Redesigning a minibinder against a DUF4760 protein

The target is a DUF4760 domain-containing protein from Henriciella sp.

Target sequence: MLNWSGNISAGDAITGLSVLLAILTFLYRNYRDNLNERRQTTFQLLSRIFEPGPVSEARITMARWIASGKTIEDDVIEDDETDRVIMYLIDFYEFTCEGAYRGVVDANLLNQESGGRMERAYIVVRNYVAAREARLTAVNEQAGLPPVKLYRYLRWFLRTKRNFDVD

Starting binder sequence: SIIDELIEELKKKAEFYKKYFPGKVSYKIVIRRIDNLLDPYVYLITPQGIFTLSIDPVLINEDDDVDLEDGEEIEIEYDDDD

This is the structural model for those sequences.
Amino acid sequence: MLNWSGNISAGDAITGLSVLLAILTFLYRNYRDNLNERRQTTFQLLSRIFEPGPVSEARITMARWIASGKTIEDDVIEDDETDRVIMYLIDFYEFTCEGAYRGVVDANLLNQESGGRMERAYIVVRNYVAAREARLTAVNEQAGLPPVKLYRYLRWFLRTKRNFDVD
Amino acid sequence: SIIDELIEELKKKAEFYKKYFPGKVSYKIVIRRIDNLLDPYVYLITPQGIFTLSIDPVLINEDDDVDLEDGEEIEIEYDDDD
């Protein structure tokens, strides 16, 4: 027969369990609240793609380019339509992916809803990104500055959540 | 038809995402024609707001029999009866 000769009273054990449960409850509520906030932010950002305006117009232009097999090869943009797609759509994806990187956006929900769309859009612009990155990096190298990395959060997202070869 | 396939795909998407919202969720499916593209999307109408989800635009081939003219759209609303 095992003798339990502890220095801990039943009241001390009950108090310890109560404190532990309170801590676990607080941590769970914080986790749940943060998850809900990220989900709502994600839905709001996704909705911006389809609201009337320049992001939606850029989305439709990108769909045309994908359907026609267009790719952007030059590291200098000389037409307004391409400039608007870069400025309103690709930069928007970069902003959204930064949100996922920083934990403000639900990365899994973003990937499920828009991951394929962002991947296909990146294929259109990847040669442009590489060429511009190389040119700006060469300028930085002459000035003793670090290499330039364009669209680092979009590329991070595609690499880590899509297993897409961004390089 | 291609329109019917898009409607069913959007219904599946809307029903899947309803679980992310407490309360009653209805949704409205919109398929809009822009030139030779069908642009399908769905509005989730929730107590937390109205949110838009989509699938990629679909190219219309010359052989496709699409009963929707350029600039026209189809709207279908689904209420949460449950």
């Amino acid at each position: 027969m095992l003798n339990w000769s502890g220095n801990i009273s039943a009241g001390d054990a009950i108090t310890g369990l109560s404190v532990l449960l309170a801590i676990l409850t607080f941590l769970y509520r914080n986790y749940r609240d943060n998850l809900n906030e990220r989900r709502q932010t994600t839905f709001q950002l996704l909705s911006r793609i389809f609201e009337p305006g320049p992001v939606s117009e850029a989305r439709i232009t990108m769909a045309r380019w994908i359907a026609s097999g267009k790719t952007i090869e030059d590291d200098v943009i000389e037409d307004d339509e391409t400039d608007r797609v870069i400025m309103y759509l690709i930069d928007f994806y970069e902003f959204t992916c930064e949100g996922a990187y920083r934990g403000v956006v639900d990365a899994n929900l973003l990937n499920q809803e828009s991951g394929g769309r962002m991947e296909r859009a990146y294929i259109v612009v990847r040669n442009y990104v590489a060429a511009r990155e190389a040119r700006l990096t060469a300028v930085n190298e002459q000035a003793g500055l670090p290499p330039v990395k364009l669209y680092r959060y979009l590329r991070w997202f595609l690499r880590t959540k899509r297993n897409f070869d961004v390089d | 038809s291609i329109i019917d396939e898009l409607i069913e795909e959007l219904k599946k998407k809307a029903e899947f995402y309803k679980k992310y919202f407490p309360g009653k969720v209805s949704y409205k499916i919109v398929i809009r024609r822009i030139d030779n593209l069908l642009d399908p999307y769905v509005y989730l109408i929730t107590p937390q707001g109205i949110f838009t989800l989509s699938i990629d635009p679909v190219l219309i081939n010359e052989d496709d029999d699409v009963d929707l003219e350029d600039g026209e759209e189809i709207e279908i609303e689904y209420d949460d009866d449950d």

All structures and binding effects here are model predictions, and experiments might show something different.

The first trial mutates binder tyrosine 17 to threonine. This tyrosine, in the first helix, packs against target Phe43 and Leu109 and hydrogen-bonds to Glu113. Predicted binding is reduced, and the starting design remains the parent sequence. The mutant cannot be placed reliably on the target, probably because threonine is too short to replace the ring and its distant hydroxyl.

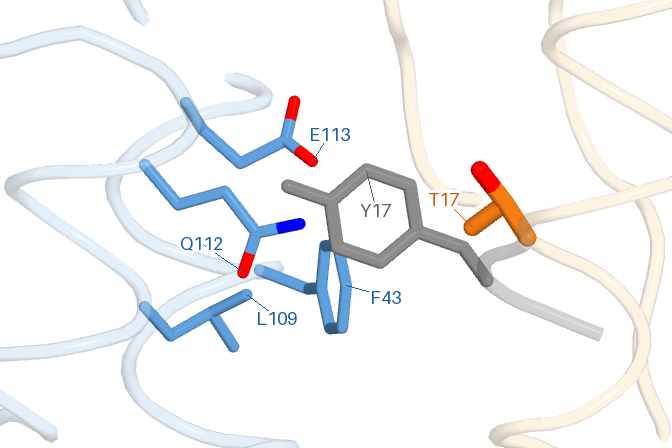
Tyrosine 17 to threonine near target Phe43, Leu109, Gln112 and Glu113, with the old side chain gray, the new one orange and target residues blue. Throughout, dashed lines are the polar contacts of just the one model drawn; some don't hold up in repeat predictions, and the text doesn't count them.

The second trial changes leucine 53 to phenylalanine in the third strand, where leucine rests against target Phe43 and Glu113. The mutant outperforms in silico and becomes the parent sequence. Phenylalanine touches the same two residues, while binder Tyr17 loses contact with target Leu109. The larger side chain may fill the available space better in this setting.

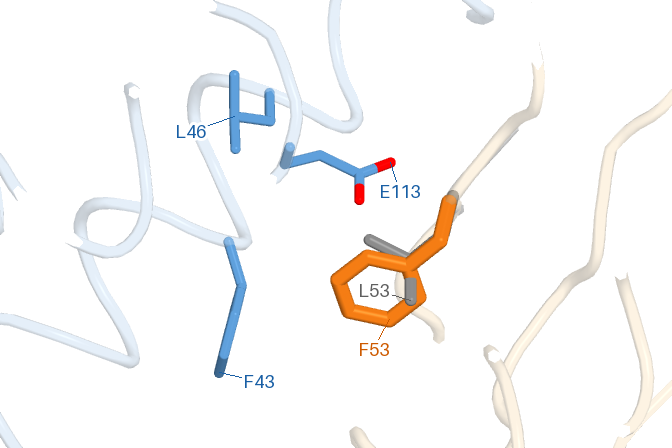
Leucine 53 to phenylalanine, with target Phe43, Leu46 and Glu113.

The third trial combines tyrosine 41 to isoleucine, in the second strand, with serine 54 to glycine, in the third. Both original residues contact target Phe50, and the serine also hydrogen-bonds to Arg117 and, through its backbone, to Glu113. Predicted binding is greatly improved, so both mutations are carried forward. The new residues only graze the target, and binder Phe53 loses its contact with target Glu113. Smaller side chains may relieve crowding around target Phe50, though neither mutation can be credited alone.

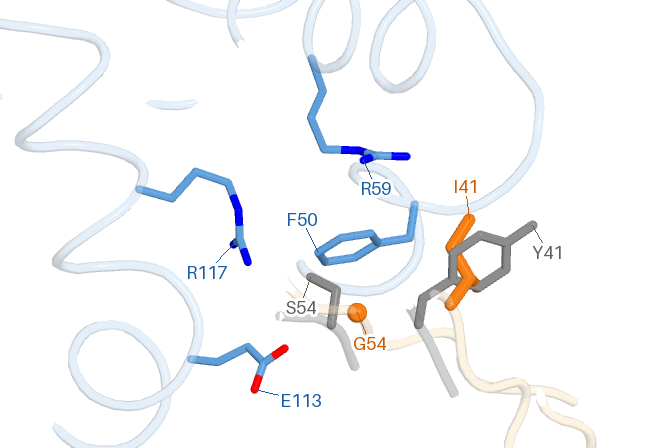
Serine 54 to glycine and tyrosine 41 to isoleucine, with target Phe50, Arg59, Glu113 and Arg117.

The fourth trial mutates phenylalanine 51 to valine, at a third-strand position facing target Phe43. The mutation is predicted to be neutral and is not kept. Valine still reaches Phe43, and binder Tyr17 regains target Leu109, suggesting that a smaller hydrophobic residue suffices here.

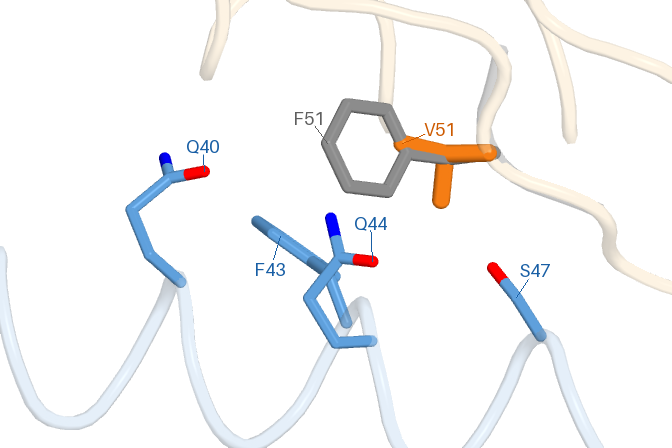
Phenylalanine 51 to valine, with target Gln40, Phe43, Gln44 and Ser47.

The fifth trial returns phenylalanine 53 to leucine. In the parent sequence, this ring packs only on target Phe43. The revertant is predicted to bind better and is adopted. Leucine contacts target Phe43, Leu46 and Glu113, while binder Tyr17 gains target Leu109 and binder Ile41 settles against target Phe50. The preference at position 53 has thus reversed, presumably because the mutations at 41 and 54 alter how the strand sits.

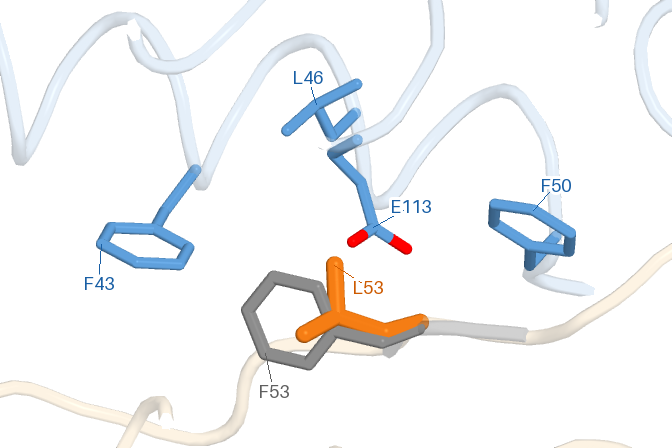
Phenylalanine 53 to leucine, with target Phe43, Leu46, Phe50 and Glu113.

The sixth trial changes leucine 37 to isoleucine in the second strand, where leucine brushes target Ile60 and Arg64. Predicted binding is essentially unchanged, and the parent sequence stands. Isoleucine packs on Arg64, but binder Ile34 loses target Ile60 and binder Asp35 loses its salt bridge to Arg64. The gain and losses may cancel.

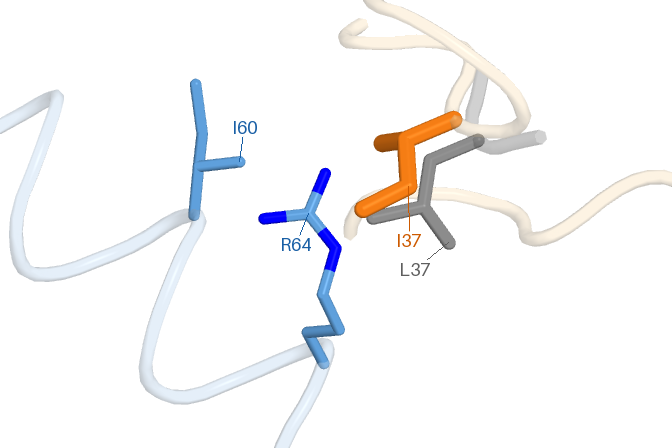
Leucine 37 to isoleucine, with target Ile60 and Arg64.

The seventh trial pairs phenylalanine 16 to tyrosine with leucine 59 to phenylalanine. The helical phenylalanine lies against target Gln112, whereas the leucine, in a loop, has no lasting target contact. The pair is predicted to be beneficial and enters the parent sequence. Tyr16 hardly meets Gln112, but Phe59 covers target Ala63, Arg64 and Ala67. Binder Asn36 and the Ile34 backbone now hydrogen-bond to Arg64, the Asp35 salt bridge is lost, and binder Tyr17 adds a hydrogen bond to target Gln112. The small alanines plausibly leave room for a ring, although this trial does not separate the two mutations.

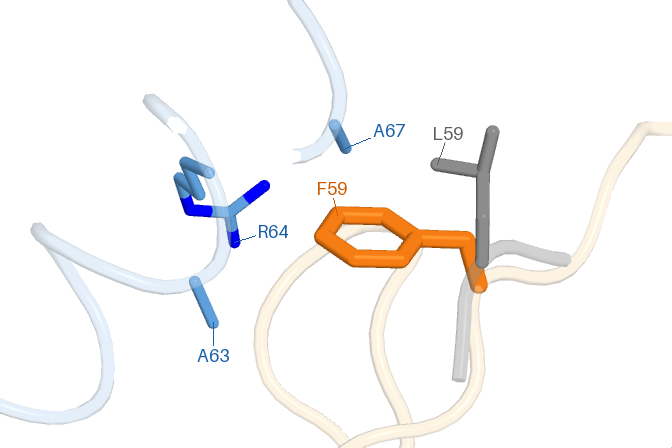
Leucine 59 to phenylalanine, with target Ala63, Arg64 and Ala67.

The eighth trial mutates phenylalanine 59 to glutamate, replacing the ring that lies across target Ala63, Arg64 and Ala67. The mutation is predicted to be harmful and is discarded. Glutamate makes only glancing contact with Ala67 and forms no salt bridge with Arg64. Both hydrogen bonds to that arginine disappear, as does packing of binder Leu37 on target Ile60. This patch appears to favor nonpolar bulk over a complementary charge.

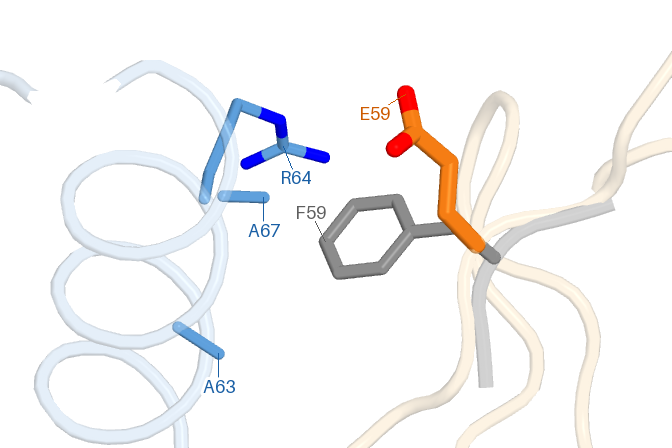
Phenylalanine 59 to glutamate, with target Ala63, Arg64 and Ala67.

The ninth trial makes two loop mutations, phenylalanine 21 to aspartate and isoleucine 55 to glutamine. The phenylalanine packs on target Phe43, and the isoleucine skims Phe50 and Arg117. This variant underperforms in silico and is set aside. Asp21 has no stable target contact, while Gln55 remains marginal. Exchanging an aromatic contact for a charge is the likelier cause, though the glutamine may contribute.

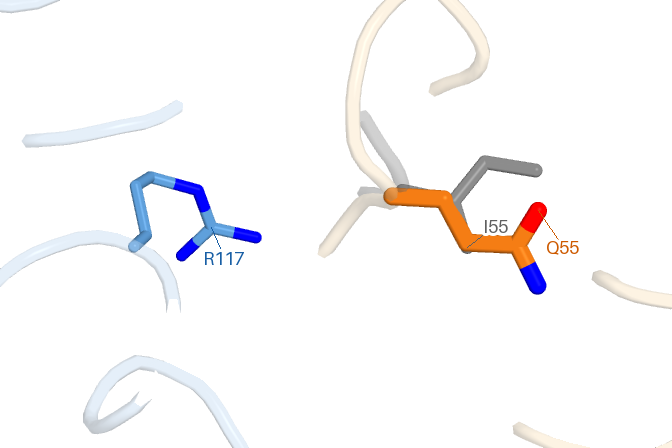
Isoleucine 55 to glutamine, with target Arg117.

The tenth trial changes isoleucine 55 to valine, at the same position lightly touching target Phe50 and Arg117. The mutation is predicted to be harmless, and the parent sequence is retained. Valine makes the same faint contacts, so the missing methyl group probably matters little.

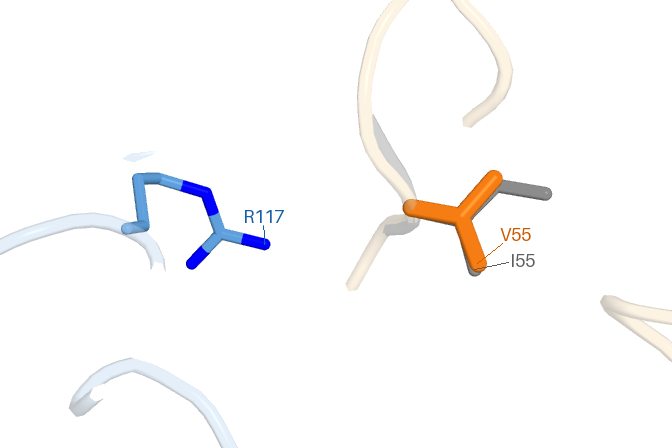
Isoleucine 55 to valine, with target Arg117.

The eleventh trial combines phenylalanine 21 to valine with phenylalanine 59 to valine. The first ring contacts target Phe43, and the second Ala63, Arg64 and Ala67. The double mutant is predicted to bind worse and is dropped. Val21 still packs on Phe43, but Val59 scarcely reaches Ala67. The hydrogen bonds gained in the seventh trial vanish, although binder Asp35 recovers its salt bridge. The resemblance to the glutamate mutant points to position 59, where hydrophobicity without size may be insufficient.

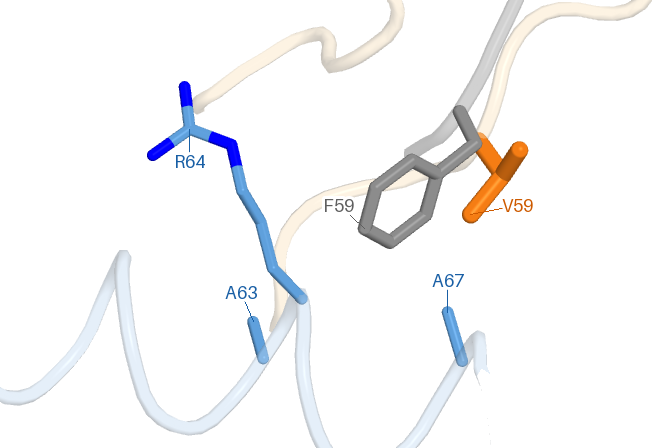
Phenylalanine 59 to valine, with target Ala63, Arg64 and Ala67.

The twelfth trial mutates tyrosine 17 to serine and aspartate 39 to tryptophan. The tyrosine packs on target Phe43, Leu109 and Glu113 and hydrogen-bonds to Gln112 and Glu113. The aspartate, in the second strand, forms a salt bridge with target Arg59 and contacts Ile60. Predicted binding is sharply reduced, and neither mutation is kept. Ser17 retains only a trace of contact with Glu113, while Trp39 lies against target Ser56 and Ile60 but cannot pair with the arginine's charge. Hydrogen bonds to target Arg64 are lost too. Both mutations probably contribute, with the serine echoing the earlier threonine.

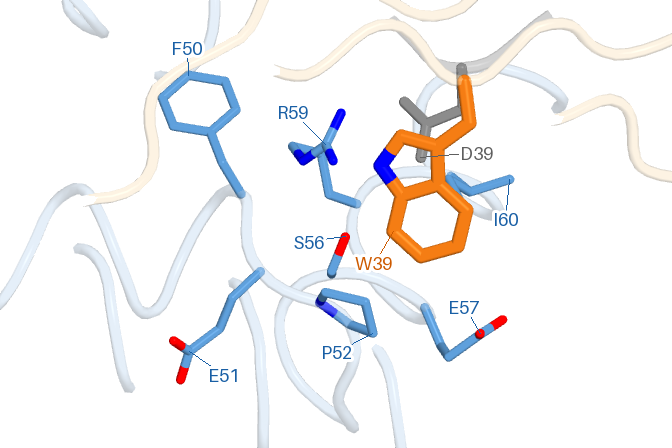
Aspartate 39 to tryptophan, with target residues including Phe50, Ser56, Arg59 and Ile60.

The thirteenth trial changes asparagine 36 to glutamate, at a loop position that hydrogen-bonds to target Arg64. Predicted binding is about the same, so asparagine stays. Binder Glu36 and Asp35 both form salt bridges with Arg64, but the Ile34 backbone hydrogen bond is lost, and binder Phe59 leaves target Ala63. The added charge seems to trade one set of contacts for another.

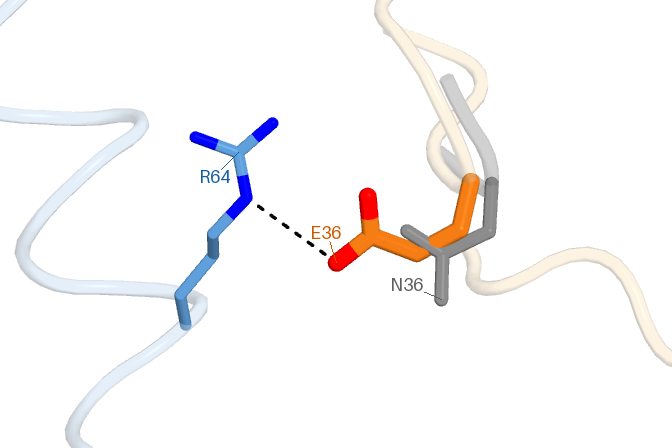
Asparagine 36 to glutamate, with target Arg64.

The fourteenth trial pairs phenylalanine 51 to leucine with glycine 54 to tryptophan. The phenylalanine here packs on target Phe43 and Gln44, and the glycine just grazes Phe50 and Arg117. The combination is predicted to be strongly deleterious and is rejected. No dependable bound arrangement emerges. Since position 51 tolerated valine earlier, the bulky tryptophan is the main suspect.

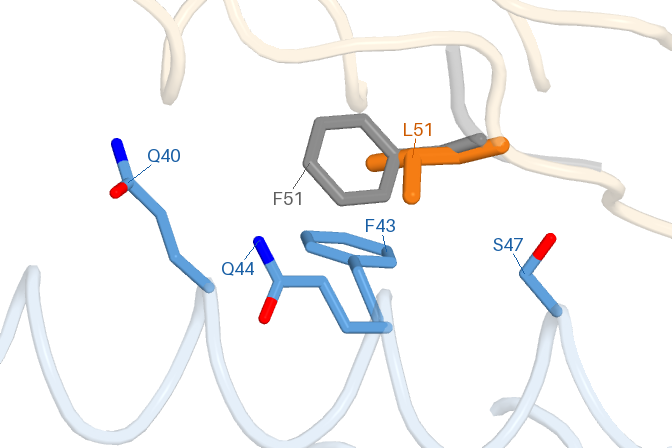
Phenylalanine 51 to leucine, with target Gln40, Phe43, Gln44 and Ser47.

The fifteenth trial mutates glycine 54 to valine, again where the strand passes target Phe50 and Arg117. The mutant is predicted to bind far worse, and glycine remains. Valine packs on target Leu46, Phe50 and Arg117, but binder Leu37, Thr52 and Leu53 lose contact with target Ile60, Glu51 and Leu46, respectively. A side chain here probably wedges the strand away from the target, which would also fit the serine and tryptophan results.

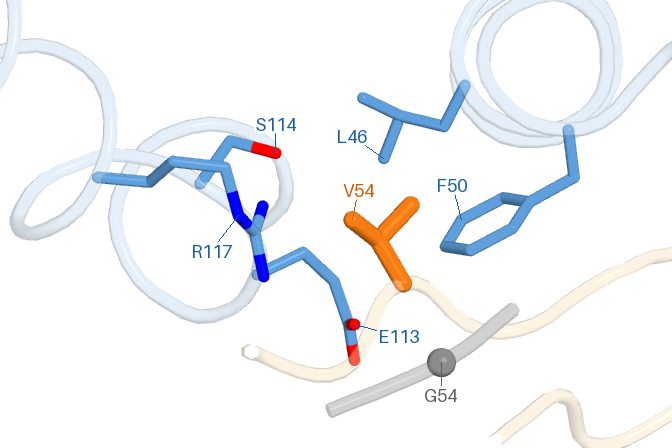
Glycine 54 to valine, with target residues including Leu46, Phe50 and Arg117.

The sixteenth trial combines isoleucine 41 to glutamate with leucine 53 to tryptophan. The isoleucine lightly touches target Phe50 and Arg59, and the leucine packs on Phe43 and Leu46. The variant underperforms badly in silico and is not adopted. Glu41 contacts Phe50 and forms a salt bridge with Arg59, while Trp53 meets Phe43, Phe50 and Glu113 but not Leu46. These contacts do not explain the loss, though an oversized ring or a partly buried charge could.

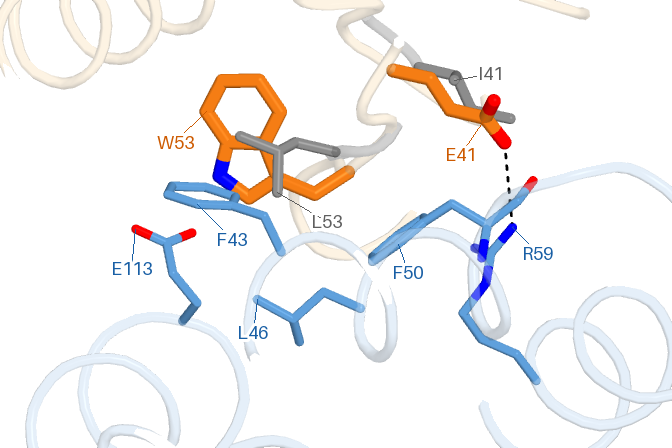
Leucine 53 to tryptophan and isoleucine 41 to glutamate, with target Phe43, Leu46, Phe50, Arg59 and Glu113.

The best design is the parent sequence from the seventh trial, which carries Tyr16, Ile41, Gly54 and Phe59. It is predicted to bind far better than the starting design, with a confidently modelled interface.

Final binder sequence: SIIDELIEELKKKAEYYKKYFPGKVSYKIVIRRIDNLLDPIVYLITPQGIFTLGIDPVFINEDDDVDLEDGEEIEIEYDDDD

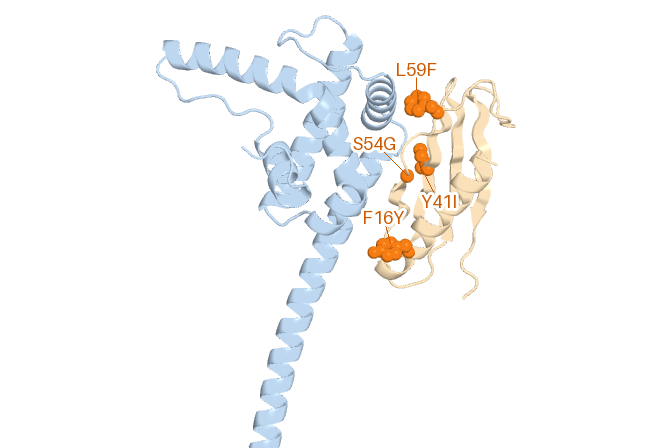
The final complex, with the target pale blue, the binder pale orange and side chains that differ from the start as orange spheres.

The predictions favor a binder that surrounds target Phe43 with nonpolar surface, supplied by Tyr17, Tyr20, Phe21, Phe51 and Leu53. Position 17 suits a long aromatic residue that can also hydrogen-bond, whereas position 51 accepts a smaller hydrophobic one. Glycine at 54, with leucine at 53 and isoleucine at 41, appears to let the strands lie close to target Leu46 and Phe50, while the Thr52 backbone bonds to target Ser47. Position 59 favors an aromatic ring over target Ala63, Arg64 and Ala67.

Around this core, the modelled salt bridges join binder Lys13 to target Glu113, binder Asp39 to target Arg59, and binder Asp56 to target Arg117 and Arg120, though none is tested alone. The predictions argue against small residues at 17, valine or anything bulky at 54, and charged or short residues at 59. Extra contacts or salt bridges bring no predicted benefit when they displace the packing around them.